# Editing a nanobody against a DUF5611 domain-containing protein

The target was a DUF5611 domain-containing protein from a Methanomassiliicoccales archaeon.

Target sequence: MMEYDIKRGHFKNIESDGLKDMLTEFFGGYQEDGDTLIANYGAMIEMRVKVLSKSSLVVETKTDTNVSDDVAMDTIRKFNKFLESATGLNSKQRRDRLSKKAKEGKL

Starting nanobody, numbered sequentially along the chain: QVQLQESGGGLVQPGGSLRLSCAASGSIFRFAEVGWYRQAPGKQREPVAISYVLGSPEYAEPVKGRFTISRDNAQNKVYLQMNSLKPEDTAVYYCWLDHALRSSESWGQGTQVTVSS

Predicted complex (target, then binder):
């Protein structure tokens, strides 16, 4: 399970049906389990995503490591694009925030 | 659980070269961003070089042109070739791994690099 920061002003992208629309766009669909949305795609056997707050998204994944390199790369590419769309932060920006939190003892 | 083991550190004269190696167990590198951080005495740990799953490697400005990162996904190893070493490069160098689909960091125990005459 991992909490992802949502960039200020970007919660509007996922509120209401926004997150569901993104899951459909990037992964072809979703299922609901209470307040959690569930998708699968490529190497992600299961991705569970939940809005924790206006500034935080929780994602948990299960990965099939026995896929081809092409499937692995496509899955990672789609996952990164989804998170950037949902949070407003690309993978480098998310890593930079995580590194800063670790240095400040917030992790 | 991912375990990272660094090797290749040591004492070297200014202008010299070292090659660091990091072996991983319990992880599959093709799903991982891997790289090297360093920490000099009295300073914060800082990124040195990162090999991404997608795209070109990224280097800290002070090491550009001198250090080269490479990876071997088949053997789950990452390397740092350090050329033209300077006293400012003296630090403990840490292998680092981050799973691309979970943002789950793992760290090695570090290897000392000392650049001194």
């Amino acid at each position: 399970m991992m909490e992802y920061d949502i960039k200020r002003g970007h919660f509007k992208n996922i509120e209401s049906d926004g997150l569901k629309d993104m899951l459909t766009e990037f992964f072809g669909g979703y299922q609901e389990d209470g307040d959690t949305l569930i998708a699968n795609y490529g190497a992600m056997i299961e991705m569970r995503v939940k809005v924790l707050s206006k500034s935080s998204l929780v994602v948990e994944t299960k990965t099939d490591t026995n896929v081809s390199d092409d499937v692995a790369m496509d899955t990672i590419r789609k996952f990164n694009k989804f998170l950037e769309s949902a949070t407003g932060l690309n993978s480098k920006q998310r890593r930079d925030r995580l590194s800063k939190k670790a240095k400040e003892g917030k992790l | 659980q991912v375990q990272l083991q660094e090797s290749g550190g040591g004492l070297v004269q200014p202008g010299g070269s070292l090659r660091l190696s990091c072996a991983a167990s319990g992880s599959i590198f093709r799903f991982a961003e891997v790289g090297w951080y360093r920490q000099a005495p009295g300073k914060q740990r800082e990124p040195v070089a990162i090999s991404y799953v997608l795209g070109s490697p990224e280097y800290a400005e002070p090491v550009k042109g001198r250090f080269t990162i490479s990876r071997d996904n088949a053997q789950n190893k990452v390397y740092l070739q350090m050329n033209s070493l300077k006293p400012e490069d003296t630090a403990v160098y840490y292998c680092w791994l981050d799973h691309a689909l979970r943002s789950s960091e793992s760290w090695g125990q570090g290897t000392q690099v000392t650049v001194s005459s």

All structures and binding outcomes here are computer predictions, not measurements.

## Round 1: H99F+S103G

H99F+S103G, both in CDR3, left predicted affinity about the same and was not kept. F99 packed against target T63, which histidine had only grazed, but glycine gave up serine's hydrogen bond to target Y4 and most of its contact with M2. Gain and loss may have cancelled.

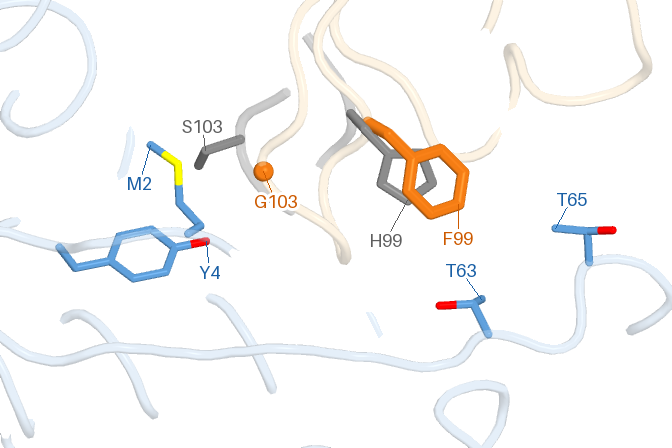
H99F+S103G near target M2, Y4, T63 and T65, with old side chains gray, new ones orange and target residues blue. Only one of the repeated predictions is pictured each time, with dashes for its possible hydrogen bonds; the text goes by what most predictions agree on, which may be fewer bonds.

## Round 2: F31H+E105D

The predicted effect of F31H+E105D was negative, and the pair was dropped. No reliable complex emerged. In CDR1, F31 had rested against target A43, T63, A72 and I76, whereas E105 in CDR3 had no lasting partner. A smaller, polar ring plausibly suited that largely nonpolar patch less well.

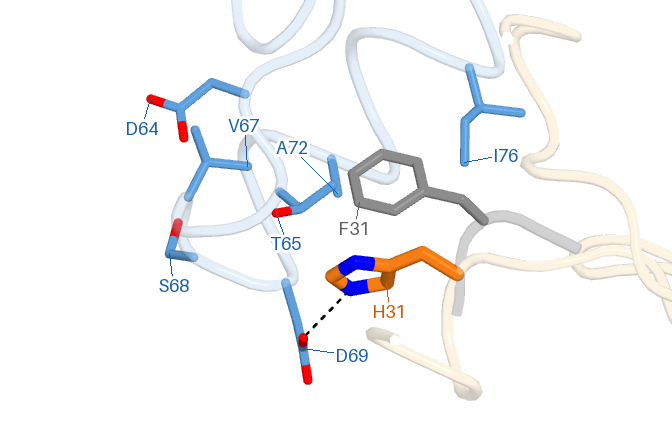
F31H beside target T65, V67, A72 and I76.

## Round 3: D98S+L101F

D98S+L101F, in CDR3, was computed to be unfavorable and was discarded. The binding mode became uncertain. D98 had only brushed target R95, but L101 had nestled among target M44, T75, I76 and F79, its backbone hydrogen-bonded to T61. A rigid ring may have fitted that pocket poorly.

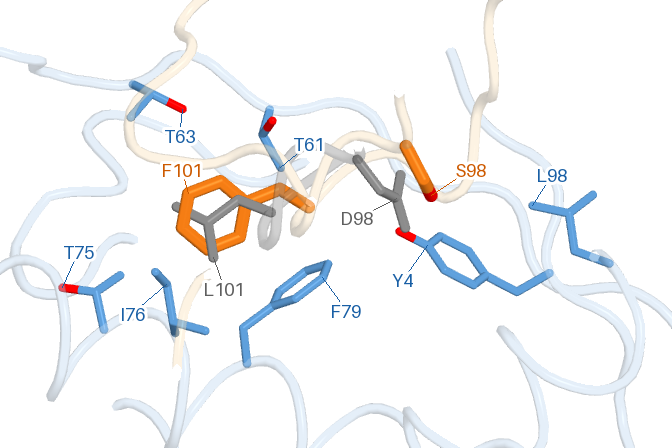
D98S+L101F with target T61, T75, I76, F79 and L98.

## Round 4: R30K+L101R

Predicted affinity decreased with R30K+L101R, so neither edit was kept. The nanobody could not be placed with confidence. R30 in CDR1 had hydrogen-bonded to the backbone of target T65 and V67 and formed a salt bridge with D69. Lysine preserved that charge, while R101 brought charge to a hydrophobic site, making it the likelier liability.

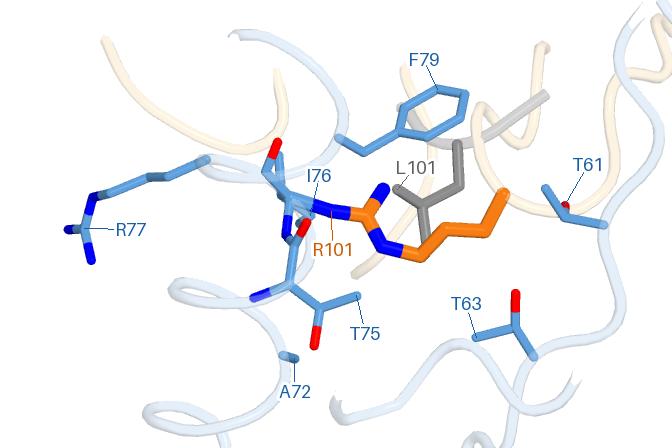
L101R among target T61, T75, I76 and F79.

## Round 5: L54W+R102D

L54W+R102D had a negative predicted effect and was set aside. L54 in CDR2 had lain against M73, I76 and R77 on a target helix, while R102 in CDR3 skimmed target M2, Y4 and T61. Without a dependable model of the complex, tryptophan's bulk and the charge reversal remained equally possible causes.

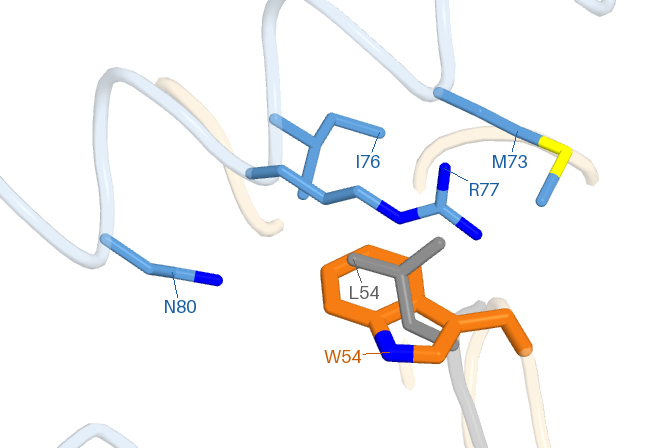
L54W beside target M73, I76, R77 and N80.

## Round 6: L54A+D98R

With L54A+D98R, predicted affinity was essentially unchanged, and the starting sequence remained the best design so far. Alanine retained only a faint touch on target R77. R98 packed against target R95 despite their like charges. Either the new packing offset the loss, or leucine's contacts mattered little.

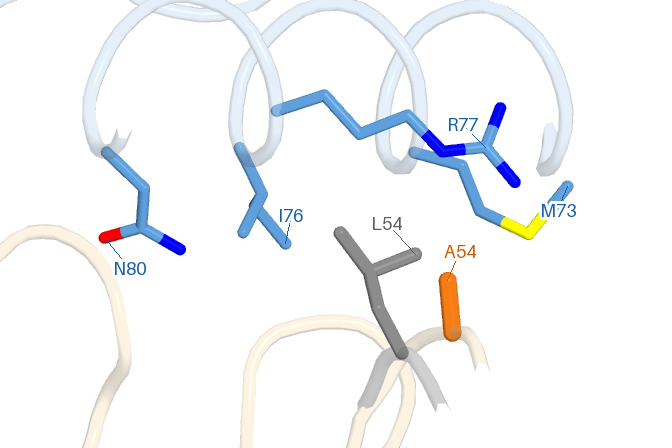
L54A with target M73, I76, R77 and N80.

## Round 7: F31Y+L101G

F31Y+L101G was computed to be unfavorable and went no further. Again the binding mode was unresolved. Tyrosine added a hydroxyl to the ring that had packed near target A72 and I76, and glycine removed the side chain that had reached M44 and F79. Either could have weakened the hydrophobic center of the interface.

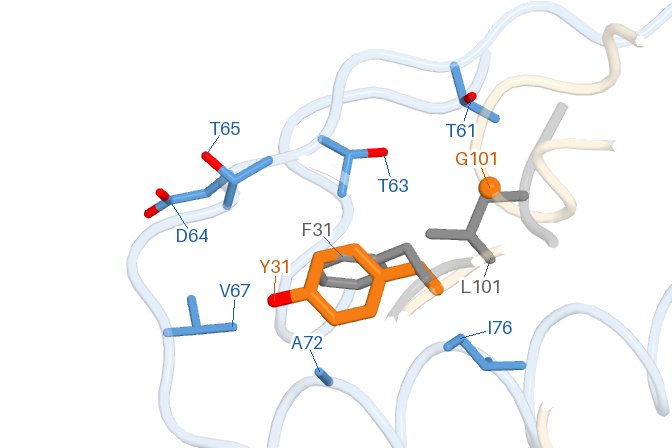
F31Y+L101G near target T61, T63, A72 and I76.

## Round 8: Y52P+L54F

The CDR2 pair Y52P+L54F was neutral for predicted affinity and was not adopted. Proline lost tyrosine's hydrogen bond to target R95, while F54 covered target M73, I76 and R77 as leucine had. Framework Q44 also gained contact with target K103. The bond from position 52 appeared replaceable.

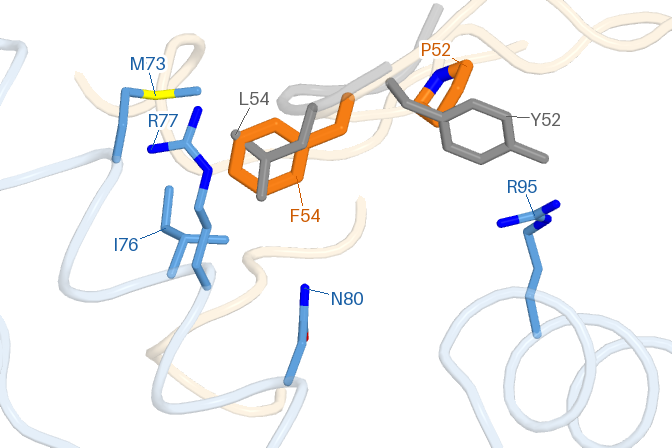
Y52P+L54F with target M73, I76, R77 and R95.

## Round 9: R30K+S103G

Predicted affinity increased sharply with R30K+S103G, which became the best design so far. K30 kept the hydrogen bonds to the backbone of target T65 and V67 but traded the D69 salt bridge for packing on A72. Neighboring binder F31 gained target T65 and V67 while leaving I76. G103 lost the hydrogen bond to target Y4.

Since S103G had brought no net gain in round 1, lysine was the likelier source, perhaps because its slimmer tip let CDR1 settle against the target loop.

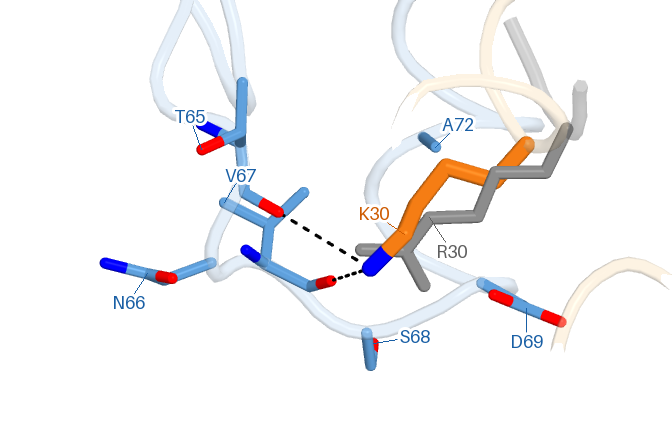
R30K beside target T65, V67, D69 and A72.

## Round 10: Y52R+R102T+S104R

The predicted effect of Y52R+R102T+S104R was positive, and all three edits were carried forward. R52 lost tyrosine's by now marginal contact with target R95. In CDR3, T102 stayed loosely near target M2 and T61, and R104 just reached M1. These small changes did not explain the gain.

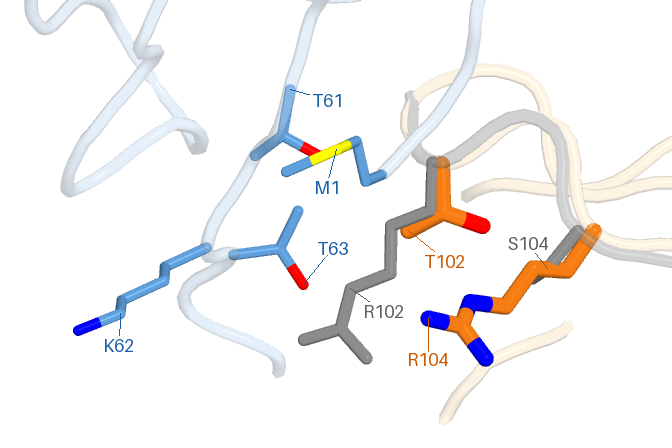
R102T+S104R near target M1, T61, K62 and T63.

## Round 11: E33D+A100P

E33D+A100P lowered predicted affinity and was rejected. CDR1 position 33 had no persistent contact before or after, and P100 in CDR3 packed on target I76 as alanine had. Binder K30, however, gained a salt bridge to target D69 and lost its hydrogen bond to the T65 backbone. Proline's rigidity may have shifted the neighboring loops.

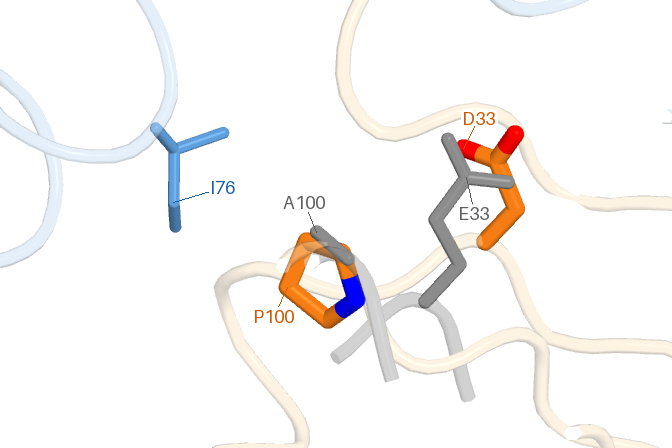
E33D+A100P with target I76.

## Round 12: K30Y+L54Y

K30Y+L54Y was computed to be strongly unfavorable and was dropped. Y30 leaned on target D69 without lysine's hydrogen bonds to the T65 and V67 backbone. Y54 gained a hydrogen bond to target N80 but left M73, and binder L101 lost target M44. As another aromatic ring had been tolerated at position 54, losing lysine's grip was the more plausible cause.

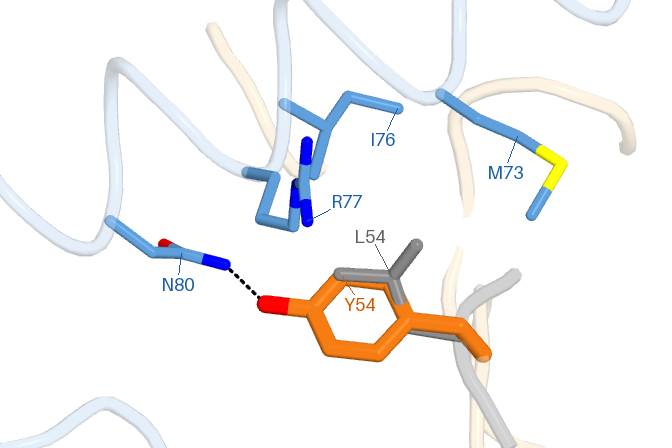
L54Y beside target M73, I76, R77 and N80.

## Round 13: S56P+G103S

Predicted affinity increased with S56P+G103S, giving a new best design so far. The restored serine packed on target M2 and Y4 and hydrogen-bonded to Y4, while its backbone bonded to R95. These contacts offered the clearest explanation, although P56, which had no regular target partner, could have helped by stiffening CDR2.

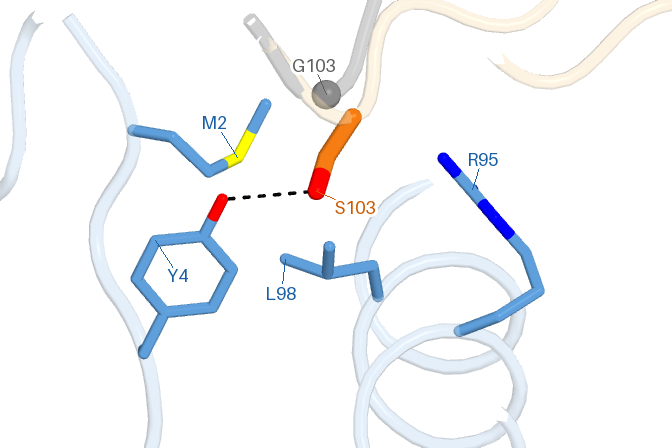
G103S with target M2, Y4, R95 and L98.

## Round 14: F31W+V53I

F31W+V53I had a strongly negative predicted effect and was discarded. W31 left target A43 and T63, reaching M73 and hydrogen-bonding to D69 instead. The nanobody shifted, and its K30 lost the bonds to the backbone of target T65 and V67. I53 in CDR2 kept valine's contacts with target M73 and I76, so the larger ring at position 31 probably drove the displacement.

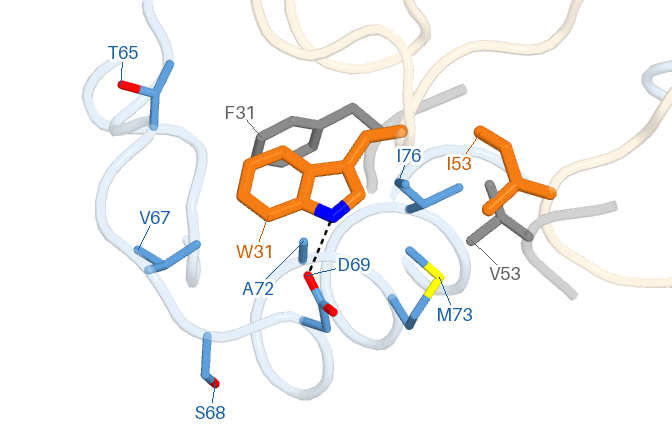
F31W+V53I near target T65, V67, D69, M73 and I76.

## Round 15: L54K+L101F+E105Q

Predicted affinity decreased steeply with L54K+L101F+E105Q, and none was retained. No trustworthy complex was obtained. The edits placed a positive charge near target R77, returned a ring to leucine's pocket, and removed the charge behind a salt bridge that E105 had by then formed with target R95. Any could have contributed, though L101F had also accompanied a decline in round 3.

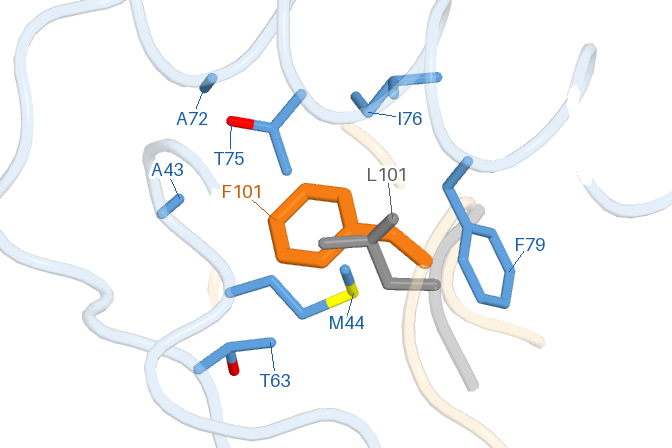
L101F among target M44, T75, I76 and F79.

## Round 16: F29I+D98W

F29I+D98W was computed to be favorable and became the best design so far. Position 29 in CDR1 stayed clear of the target. W98 exchanged aspartate's salt bridge with target R95 for packing on R95 and L98, and binder W96 also came to rest on R95. An indole can lie along both arginine and leucine, which may have outweighed an exposed ion pair. Binder R104 additionally bonded to the backbone of target M1.

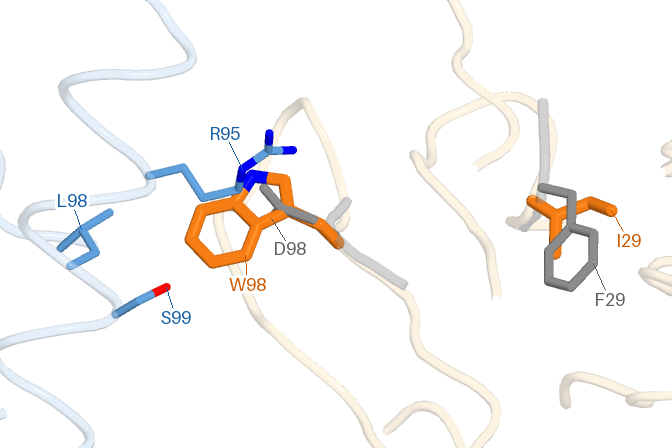
F29I+D98W with target R95, L98 and S99.

## Round 17: K30R+V53G

The predicted effect of K30R+V53G was negative, so both were left out. Arginine formed the salt bridge to target D69 and kept the T65 backbone bond, but lost the one to V67. Glycine gave up valine's packing on target M73 and I76, and binder L54 slipped off R77. Either edit could account for the decline.

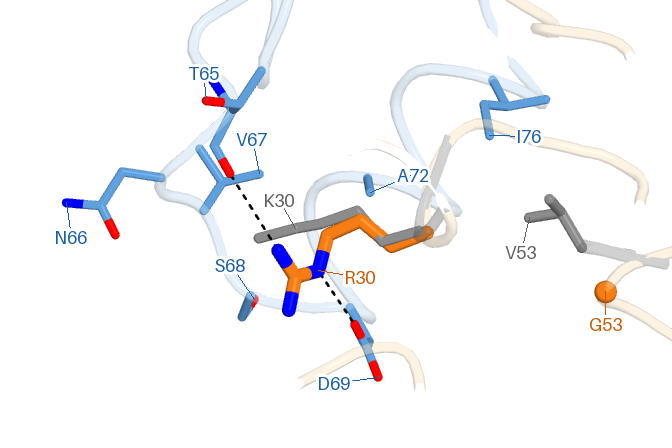
K30R+V53G near target T65, V67, D69 and I76.

## Round 18: S27F+L54I

S27F+L54I reduced predicted affinity and was not kept. F27 in CDR1 lost serine's light touch on target T65. I54 added target I76 to leucine's contacts, but binder V53 lost target M73, and binder K30 again swapped its T65 backbone bond for the D69 salt bridge. The cost seemed to fall on neighboring residues.

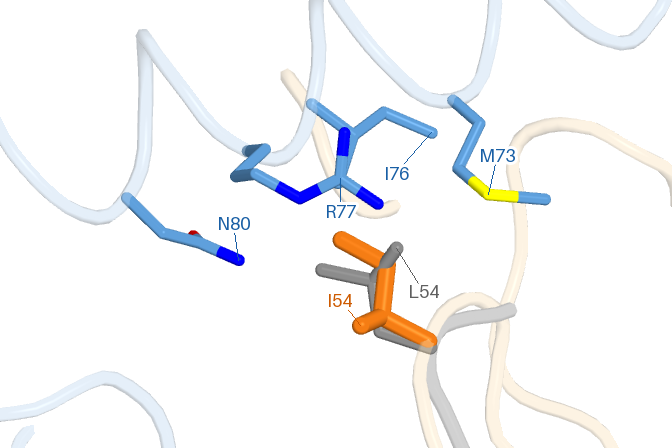
L54I beside target M73, I76, R77 and N80.

## The best design

The round 16 design was the best overall, with a confidently modelled interface and far higher predicted affinity than the start. It carried F29I+R30K+Y52R+S56P+D98W+R102T+S104R.

Final sequence: QVQLQESGGGLVQPGGSLRLSCAASGSIIKFAEVGWYRQAPGKQREPVAISRVLGPPEYAEPVKGRFTISRDNAQNKVYLQMNSLKPEDTAVYYCWLWHALTSRESWGQGTQVTVSS

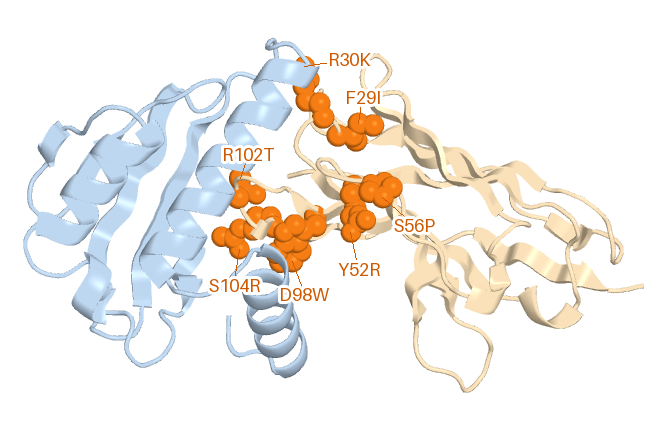
The final complex, with the target pale blue, the binder pale orange and side chains that differ from the start as orange spheres.

## What this target wants from a binder

The predictions favored a hydrophobic center held by binder F31, against target A43, T63, T65, V67 and A72, and binder L101, among target M44, T75, I76 and F79. Every design that replaced either fared worse, though always alongside other edits. Binder V53, L54 and A100 extended this nonpolar cover along the target helix, with position 54 tolerating alanine or phenylalanine in some pairings.

At the edges, the predictions favored lysine at binder position 30, bonded to the backbone of target T65 and V67, and serine at 103, bonded to target Y4. Tryptophans at binder positions 96 and 98 suited target R95, with W98 also reaching L98.

The predictions argued against polar or larger rings at position 31, against charge, a ring or glycine at 101, and against any edit that gained a salt bridge to target D69 at the expense of binder K30's hold on the target backbone.